Designing a minibinder against ribosomal protein bL21

A lone tyrosine is the only aromatic residue in this site on large ribosomal subunit protein bL21, a surface of strands and loops. Our binder is a helical protein of 65 residues. Nothing here rests on measurement: every structure and outcome is a computed prediction.

Target: MYAIIKTGGKQYKVAEGDSVFVEKLDAAEGSEVTFDEVILVANGDDVKVGTPLVDGAKVTAKVEKQGKEKKVVTFKYKPKKHSHSKYGHRQPYTKVTVEKIEA

Starting binder: SEEELRREIEEIIEILKRYMSPETIRAVREIVEEMPPEKALRVARKILRQVLEQVGAAEEEEEHQ

This is the structural model for those sequences.
């Protein structure tokens, strides 16, 4: 059984017990979040599809970590000007563990 | 034949496009592509029936022949 959720403008295929890295959420580590935007729920051959969302479906997950992906140091060498001052580009993420899919 | 089954599945998907987002259609395509053609058609028809019943129930409760 799995669901496809939409959060942060992206879709994620999730199953109970999965750990997923999603776009950053405003939630504390260790807290519980609910994803109400469920596009599809598949349980074997029984597939429920949203028009646009599956009514009554939700995914409950625990926030494991708020973090940033690997540190990406974008250093652009310019002979006339240095544009690397205080620059550390990291893409924020939230790691969650899926606890329950209800549909 | 398998080609005929896939064509029927495609026809169902074209109808479904009227009621769901391109993102959802992509997900449905991925699901049915992992299945044998006979099973994929059965699943596609179940999805279509579910969607049409939801839309039909909401709009057609009084139009009855």
């Amino acid at each position: 059984m799995y669901a496809i959720i939409k959060t942060g403008g992206k879709q994620y295929k999730v199953a109970e017990g999965d750990s997923v890295f999603v776009e950053k959420l405003d939630a504390a580590e260790g807290s519980e979040v609910t994803f109400d935007e469920v596009i599809l729920v598949a349980n074997g051959d029984d597939v429920k599809v949203g028009t646009p969302l599956v009514d009554g479906a939700k995914v409950t997950a625990k926030v494991e970590k708020q973090g940033k992906e690997k540190k990406v140091v974008t250093f652009k060498y310019k002979p006339k000007k240095h544009s690397h001052s205080k620059y550390g580009h990291r893409q924020p993420y939230t790691k969650v563990t899926v606890e329950k899919i209800e549909a | 034949s398998e080609e005929e089954l896939r064509r029927e599945i495609e026809e169902i998907i074209e109808i479904l496009k009227r009621y769901m987002s391109p993102e959802t259609i992509r997900a449905v395509r991925e699901i049915v592509e992992e299945m044998p053609p006979e099973k994929a058609l059965r699943v596609a028809r179940k999805i279509l029936r579910q969607v049409l019943e939801q839309v039909g129930a909401a709009e057609e409760e009084e139009e009855h022949q």

Each trial alters the incumbent, the best design so far. Residues belong to the binder unless marked as the target's.

Trial 1. Problem: How should a variant with Glu30 to Thr, Ile31 to Val and Glu63 to Met rank against the starting binder? Solution: Above it in predicted binding, so it becomes the incumbent. In helix 2, Thr30 rests against target Ile4, where Glu30 had no stable partner. Val31 keeps target Leu40 and adds target Tyr2. Ala27 also meets target Ile4, though Glu23 stops packing against target Gln11. Loop position 63 stays unengaged. Smaller side chains may let the helix settle onto the nonpolar strands, but no single change can claim the credit.

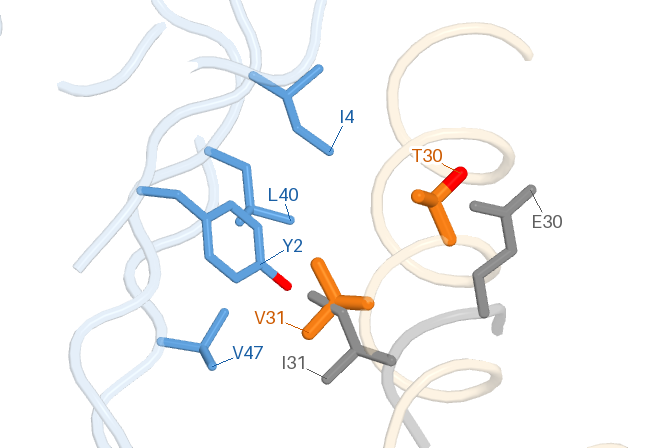
Ile31 to Val and Glu30 to Thr, with old side chains gray, new ones orange, and target Tyr2, Ile4, Leu40 and Val47 blue. Dashes in these pictures mark polar contacts in a single prediction; the description keeps to bonds found in a majority of the models.

Trial 2. Problem: May I ask whether Leu5 to Ala, Val31 to Ala and Glu53 to Arg are bad news for binding? Solution: Neither good nor bad, by prediction, and the incumbent stays. Ala31 holds target Leu40 but gives up target Tyr2. Perhaps in compensation, Glu34 meets that tyrosine and Ala27 reaches target Leu40. Positions 5 and 53, in helices 1 and 3, remain off the interface.

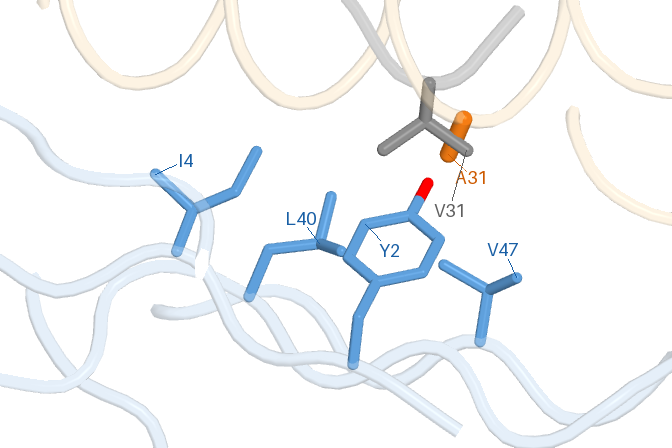
Val31 to Ala, with target Tyr2, Ile4, Leu40 and Val47.

Trial 3. Problem: Would Val31 to Thr, Val43 to Leu and Ile47 to Phe mature affinity? Solution: No, they erode predicted affinity and are dropped. In the incumbent, Val31 lies against target Tyr2 and Leu40, while in helix 3 Val43 touches target Val47, and Ile47 spans target Val47 and Val49. The variant cannot be placed reliably, so added polarity or bulk on this nonpolar patch is only a possible cause.

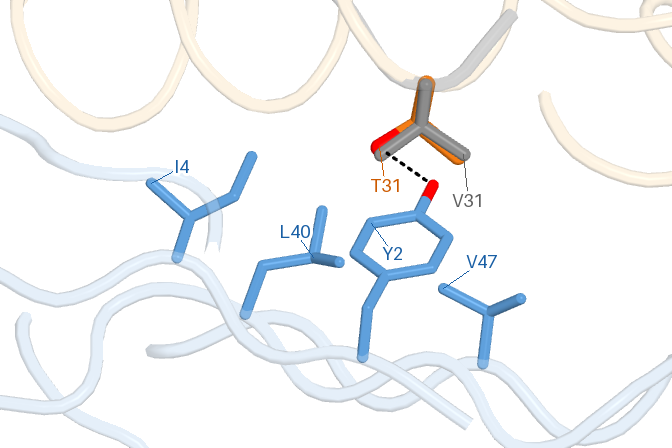
Val31 to Thr, with target Tyr2, Ile4, Leu40 and Val47.

Trial 4. Problem: Where do Glu34 to Lys, Lys39 to Arg and Ile47 to Lys place the binder? Solution: Far below the incumbent in predicted binding, so none is kept. Beforehand, Glu34 forms a salt bridge with target Lys13, Lys39 forms one with target Asp45, and Ile47 covers target Val47 and Val49. No trustworthy arrangement emerges afterwards. Plausibly, Lys34 repels the target lysine and Lys47 forces a charge against the valines.

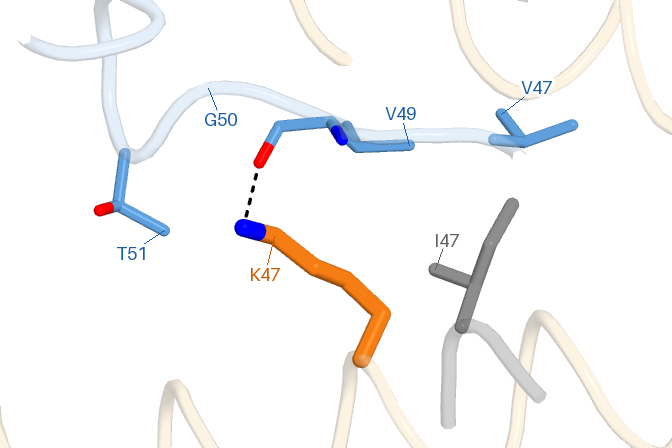
Ile47 to Lys, with target Val47, Val49, Gly50 and Thr51.

Trial 5. Problem: Are Glu23 to Asp, Thr24 to Val and Lys39 to Arg bad news for binding? Solution: No, the prediction is good news, and all are carried forward. In helix 2, Asp23 preserves the salt bridge to target Lys6 and the backbone hydrogen bond to target Gln11. Val24 keeps target Ile39 and adds target Pro52, nonpolar neighbours that may prefer its methyl to threonine's hydroxyl. Arg39 retains the bridge to target Asp45, without the earlier packing. Elsewhere, Ala27 gains target Leu40 and Val28 loses target Val49.

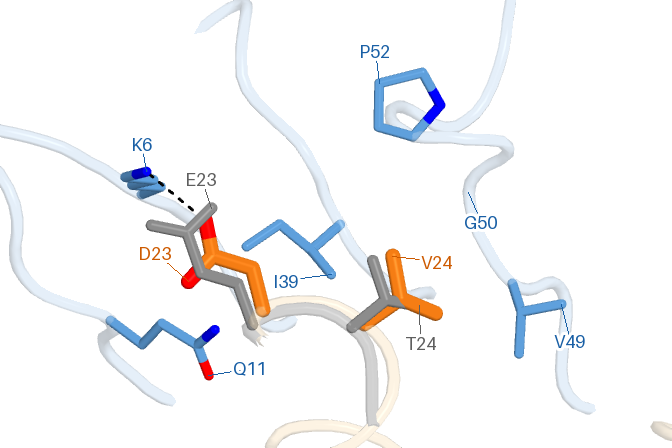
Thr24 to Val and Glu23 to Asp, with target Lys6, Gln11, Ile39, Val49, Gly50 and Pro52.

Trial 6. Problem: Do Arg26 to Leu, Val55 to Ile and Glu59 to Pro count as affinity-maturing? Solution: Yes, computed affinity rises, giving a new incumbent. Leu26 in helix 2 leans on target Gln11 as arginine did, and Ala27 now reaches target Ile39. Position 55 in helix 3 and loop position 59 have no lasting target partner before or after. Shedding a positive charge near target Lys6 might help, but the changes are not tested separately.

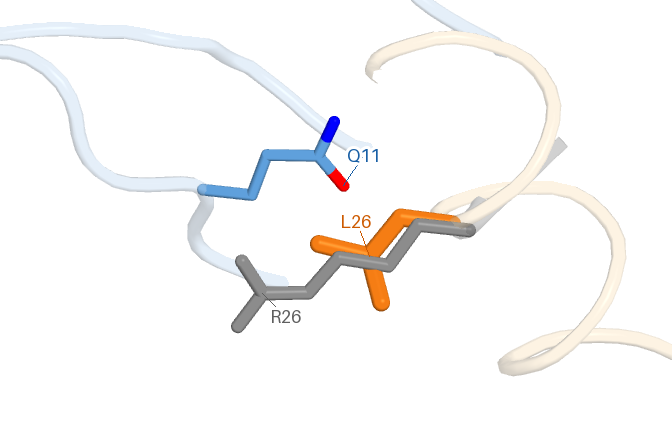
Arg26 to Leu, with target Gln11.

Trial 7. Problem: How should a variant with Leu16 to Gly and Glu38 to Ala rank? Solution: Above the incumbent in modelled binding, and it takes over. Neither position 16 in helix 1 nor position 38 in helix 3 engages the target in either design. Yet Val24 now touches target Val49, and Gln50 hydrogen-bonds to that residue's backbone, which suggests an indirect effect on how the helices sit.

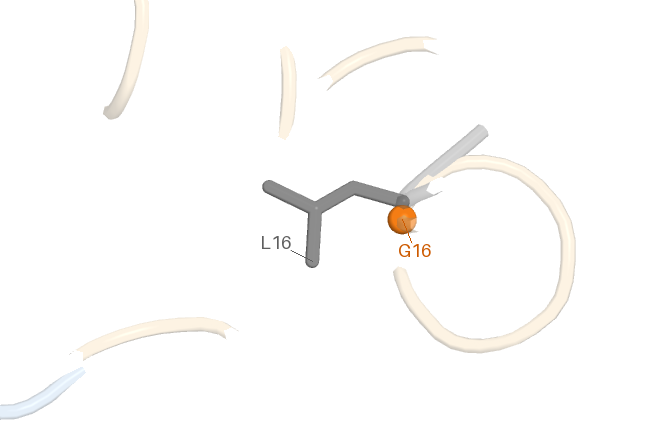
Leu16 to Gly, with no target residue close enough to draw.

Trial 8. Problem: Should we take Asp23 to Asn, Ile47 to Phe and Val51 to Thr as bad news? Solution: Yes, very bad for predicted binding, and the incumbent stands. Neutral Asn23 still touches target Lys6 and bonds to target Gln11, but the salt bridge is gone. Phe47 keeps target Val49 and loses target Val47, while Thr51 in helix 3 gives up faint contact with target Val49 and Thr51. Val24 leaves target Val49, and Val43 leaves target Asp45. New contacts from Met20 and Gln54 to target Thr51, and from Lys46 to the backbone of target Val47, evidently fail to compensate. The lost charge pair and altered packing are both suspects.

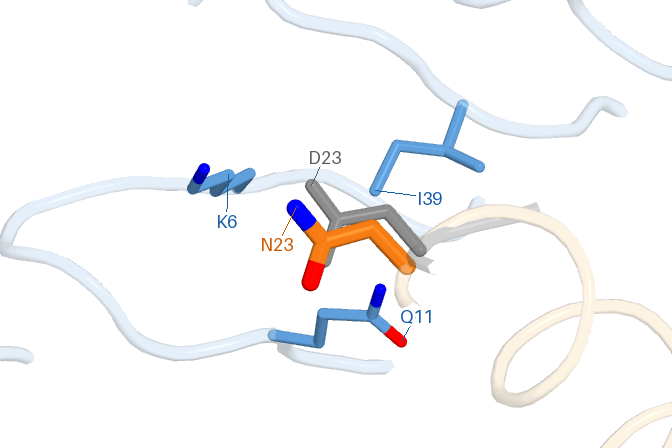
Asp23 to Asn, with target Lys6, Gln11 and Ile39.

Trial 9. Problem: Would Ala57 to Val and Glu61 to Ser mature affinity? Solution: Yes, they are predicted to, and both are kept. These loop positions have no regular contact with the target before or after, and Gln50 loses its hydrogen bond to the backbone of target Val49. The contacts do not explain the gain.

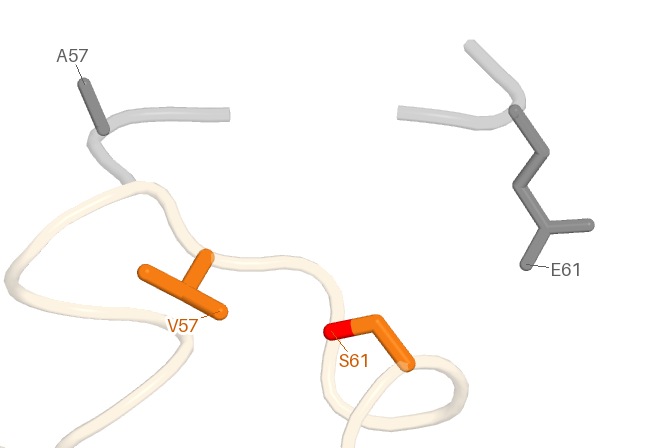
Ala57 to Val and Glu61 to Ser, with the old binder laid onto the new pose and no target residue near enough to draw.

Trial 10. Problem: Where does a variant with Leu26 to Pro, Val28 to Tyr and Arg39 to Tyr rank? Solution: Far below the incumbent in computed binding, so it is discarded. Pro26 only grazes target Gln11, where leucine packed, and proline may distort helix 2. Val28 brushed target Leu40 and Val49, whereas Tyr28 brushes only the leucine. Tyr39 touches target Asp45 but cannot replace arginine's salt bridge. Val24 also leaves target Val49 and Gly50, and Lys46 loses its bridge to target Asp46.

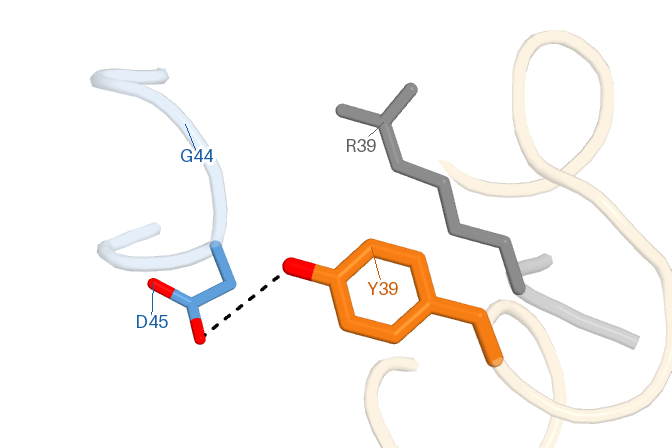
Arg39 to Tyr, with target Gly44 and Asp45.

Trial 11. Problem: May I ask whether Leu41 to Asp and Glu62 to Val spell trouble? Solution: No, predicted binding is about the same, and the incumbent remains. Position 41 in helix 3 and loop position 62 stay clear of the target, which probably explains why such different chemistry is tolerated.

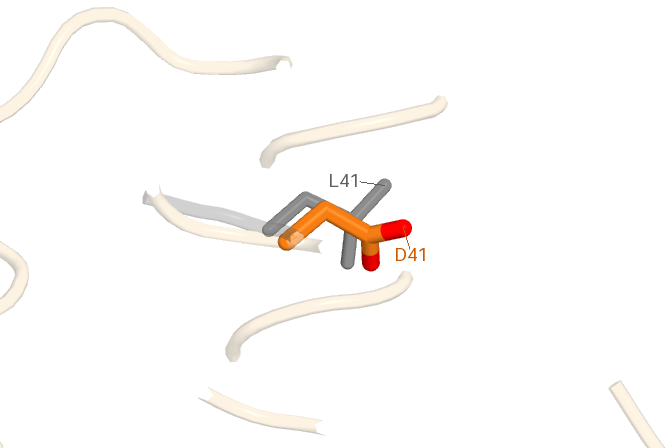
Leu41 to Asp, with no target residue within drawing range.

Trial 12. Problem: Are Leu5 to Ala and Ile9 to Thr affinity-maturing changes? Solution: No, modelled affinity stays flat, and neither is adopted. Both helix 1 positions remain outside the interface. Arg42 gains a salt bridge to target Asp45, so an extra charge pair need not bring a net benefit.

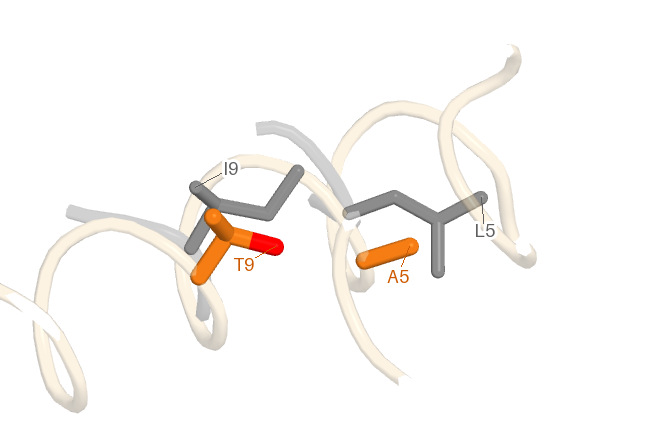
Leu5 to Ala and Ile9 to Thr, with no target residue close enough to show.

Trial 13. Problem: How should we rank a variant with Glu11 to Arg, Ile12 to Thr and Ile25 to Val? Solution: Below the incumbent in predicted binding, so it is set aside. Positions 11 and 12 in helix 1 and 25 in helix 2 have no settled target partner in either design. Gln50 even gains hydrogen bonds to the backbone of target Val47 and Val49. The contacts leave the decline unexplained, though trimming isoleucines might loosen the binder's own core.

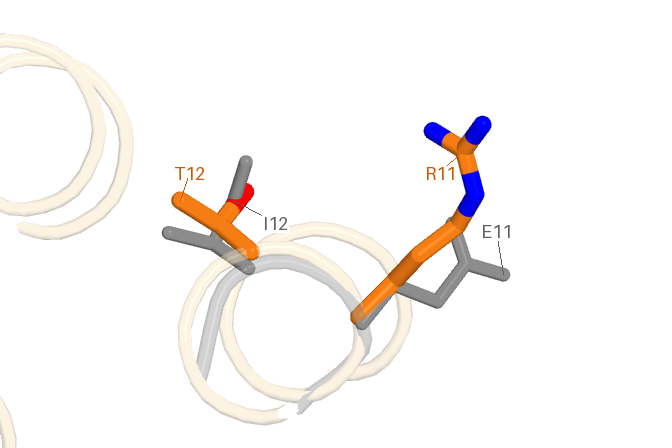
Glu11 to Arg and Ile12 to Thr, with no target residue near enough to appear.

Trial 14. Problem: Are Glu8 to Arg and Gln54 to Asp bad news? Solution: Neither good nor bad for expected binding, and the incumbent holds. Position 8 in helix 1 stays away from the target. In helix 3, Asp54 loses glutamine's hydrogen bond to target Thr51, which suggests that this bond is dispensable.

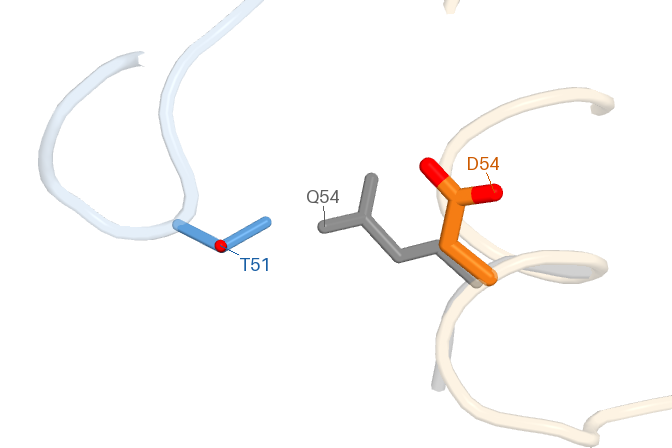
Gln54 to Asp, with target Thr51.

Trial 15. Problem: Would Glu34 to Arg and Val51 to Leu mature affinity? Solution: No, computed affinity erodes, and both are dropped. Arg34 forfeits the salt bridge to target Lys13, while Leu51 settles against target Val49, which valine only skimmed. The charge reversal seems the likelier cause, echoing trial 4, although neither trial isolates it.

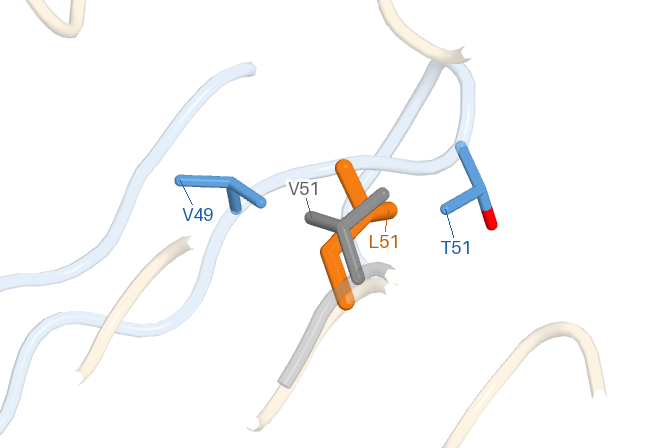
Val51 to Leu, with target Val49 and Thr51.

Trial 16. Problem: Where do Ile25 to Val, Leu52 to Ala and Gln54 to Asp leave the binder? Solution: Below the incumbent in predicted binding, so none is retained. Asp54 trades the hydrogen bond to target Thr51 for a glancing touch, while Ile55 gains that threonine and Gln50 bonds to the backbone of target Val49. Positions 25 and 52 remain off the interface. Since Asp54 is tolerated in trial 14, shrinking these side chains may weaken the support of helices 2 and 3.

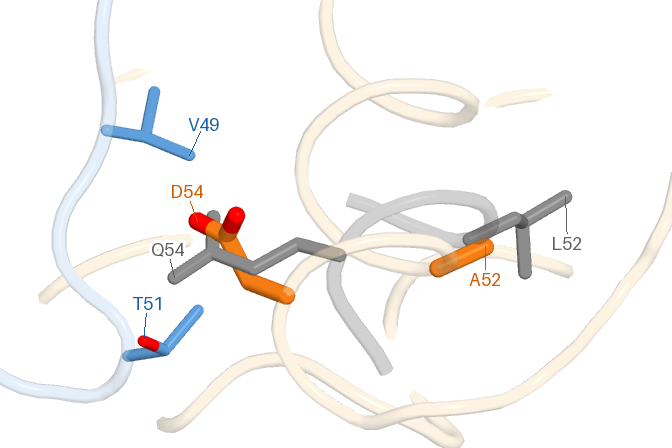
Gln54 to Asp and Leu52 to Ala, with target Val49 and Thr51.

The best design overall comes from trial 9 and carries the changes of trials 1, 5, 6, 7 and 9. Its predicted binding is far better than the starting binder's, and its interface is modelled with confidence.

Final binder: SEEELRREIEEIIEIGKRYMSPDVILAVRTVVEEMPPARALRVARKILRQVLEQIGVAPESEMHQ

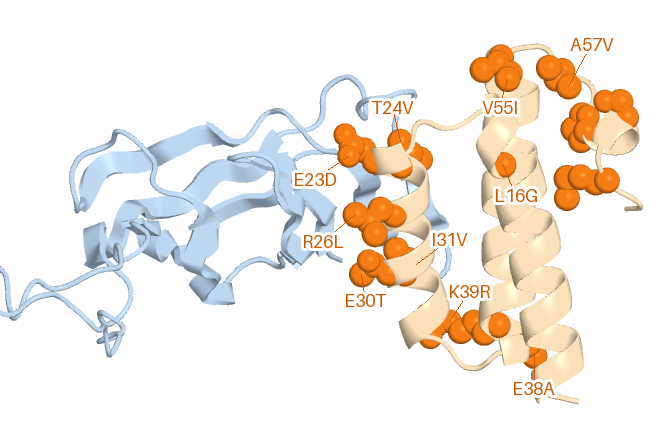
The whole final complex, with the target pale blue, the binder pale orange, and side chains that differ from the start as orange spheres.

What, then, does this target want? The predictions favor compact side chains on helix 2: Val24 against target Ile39, Val49, Gly50 and Pro52, Ala27 against target Ile4, Ile39 and Leu40, Thr30 against target Ile4, and Val31 against target Tyr2 and Leu40. Larger aliphatic groups complete the packing, with Leu26 on target Gln11 and Ile47 across target Val47 and Val49. Around this patch they favor complementary charges: acids at 23 and 34 for target Lys6 and Lys13, and bases at 39 and 46 for target Asp45 and Asp46.

The predictions disfavor variants that neutralize or reverse the charges at 23, 34 or 39, put an aromatic ring or a charge at 47, introduce proline into helix 2, or trim Ile25. Each of these changes comes in company with others, so each warning remains an inference.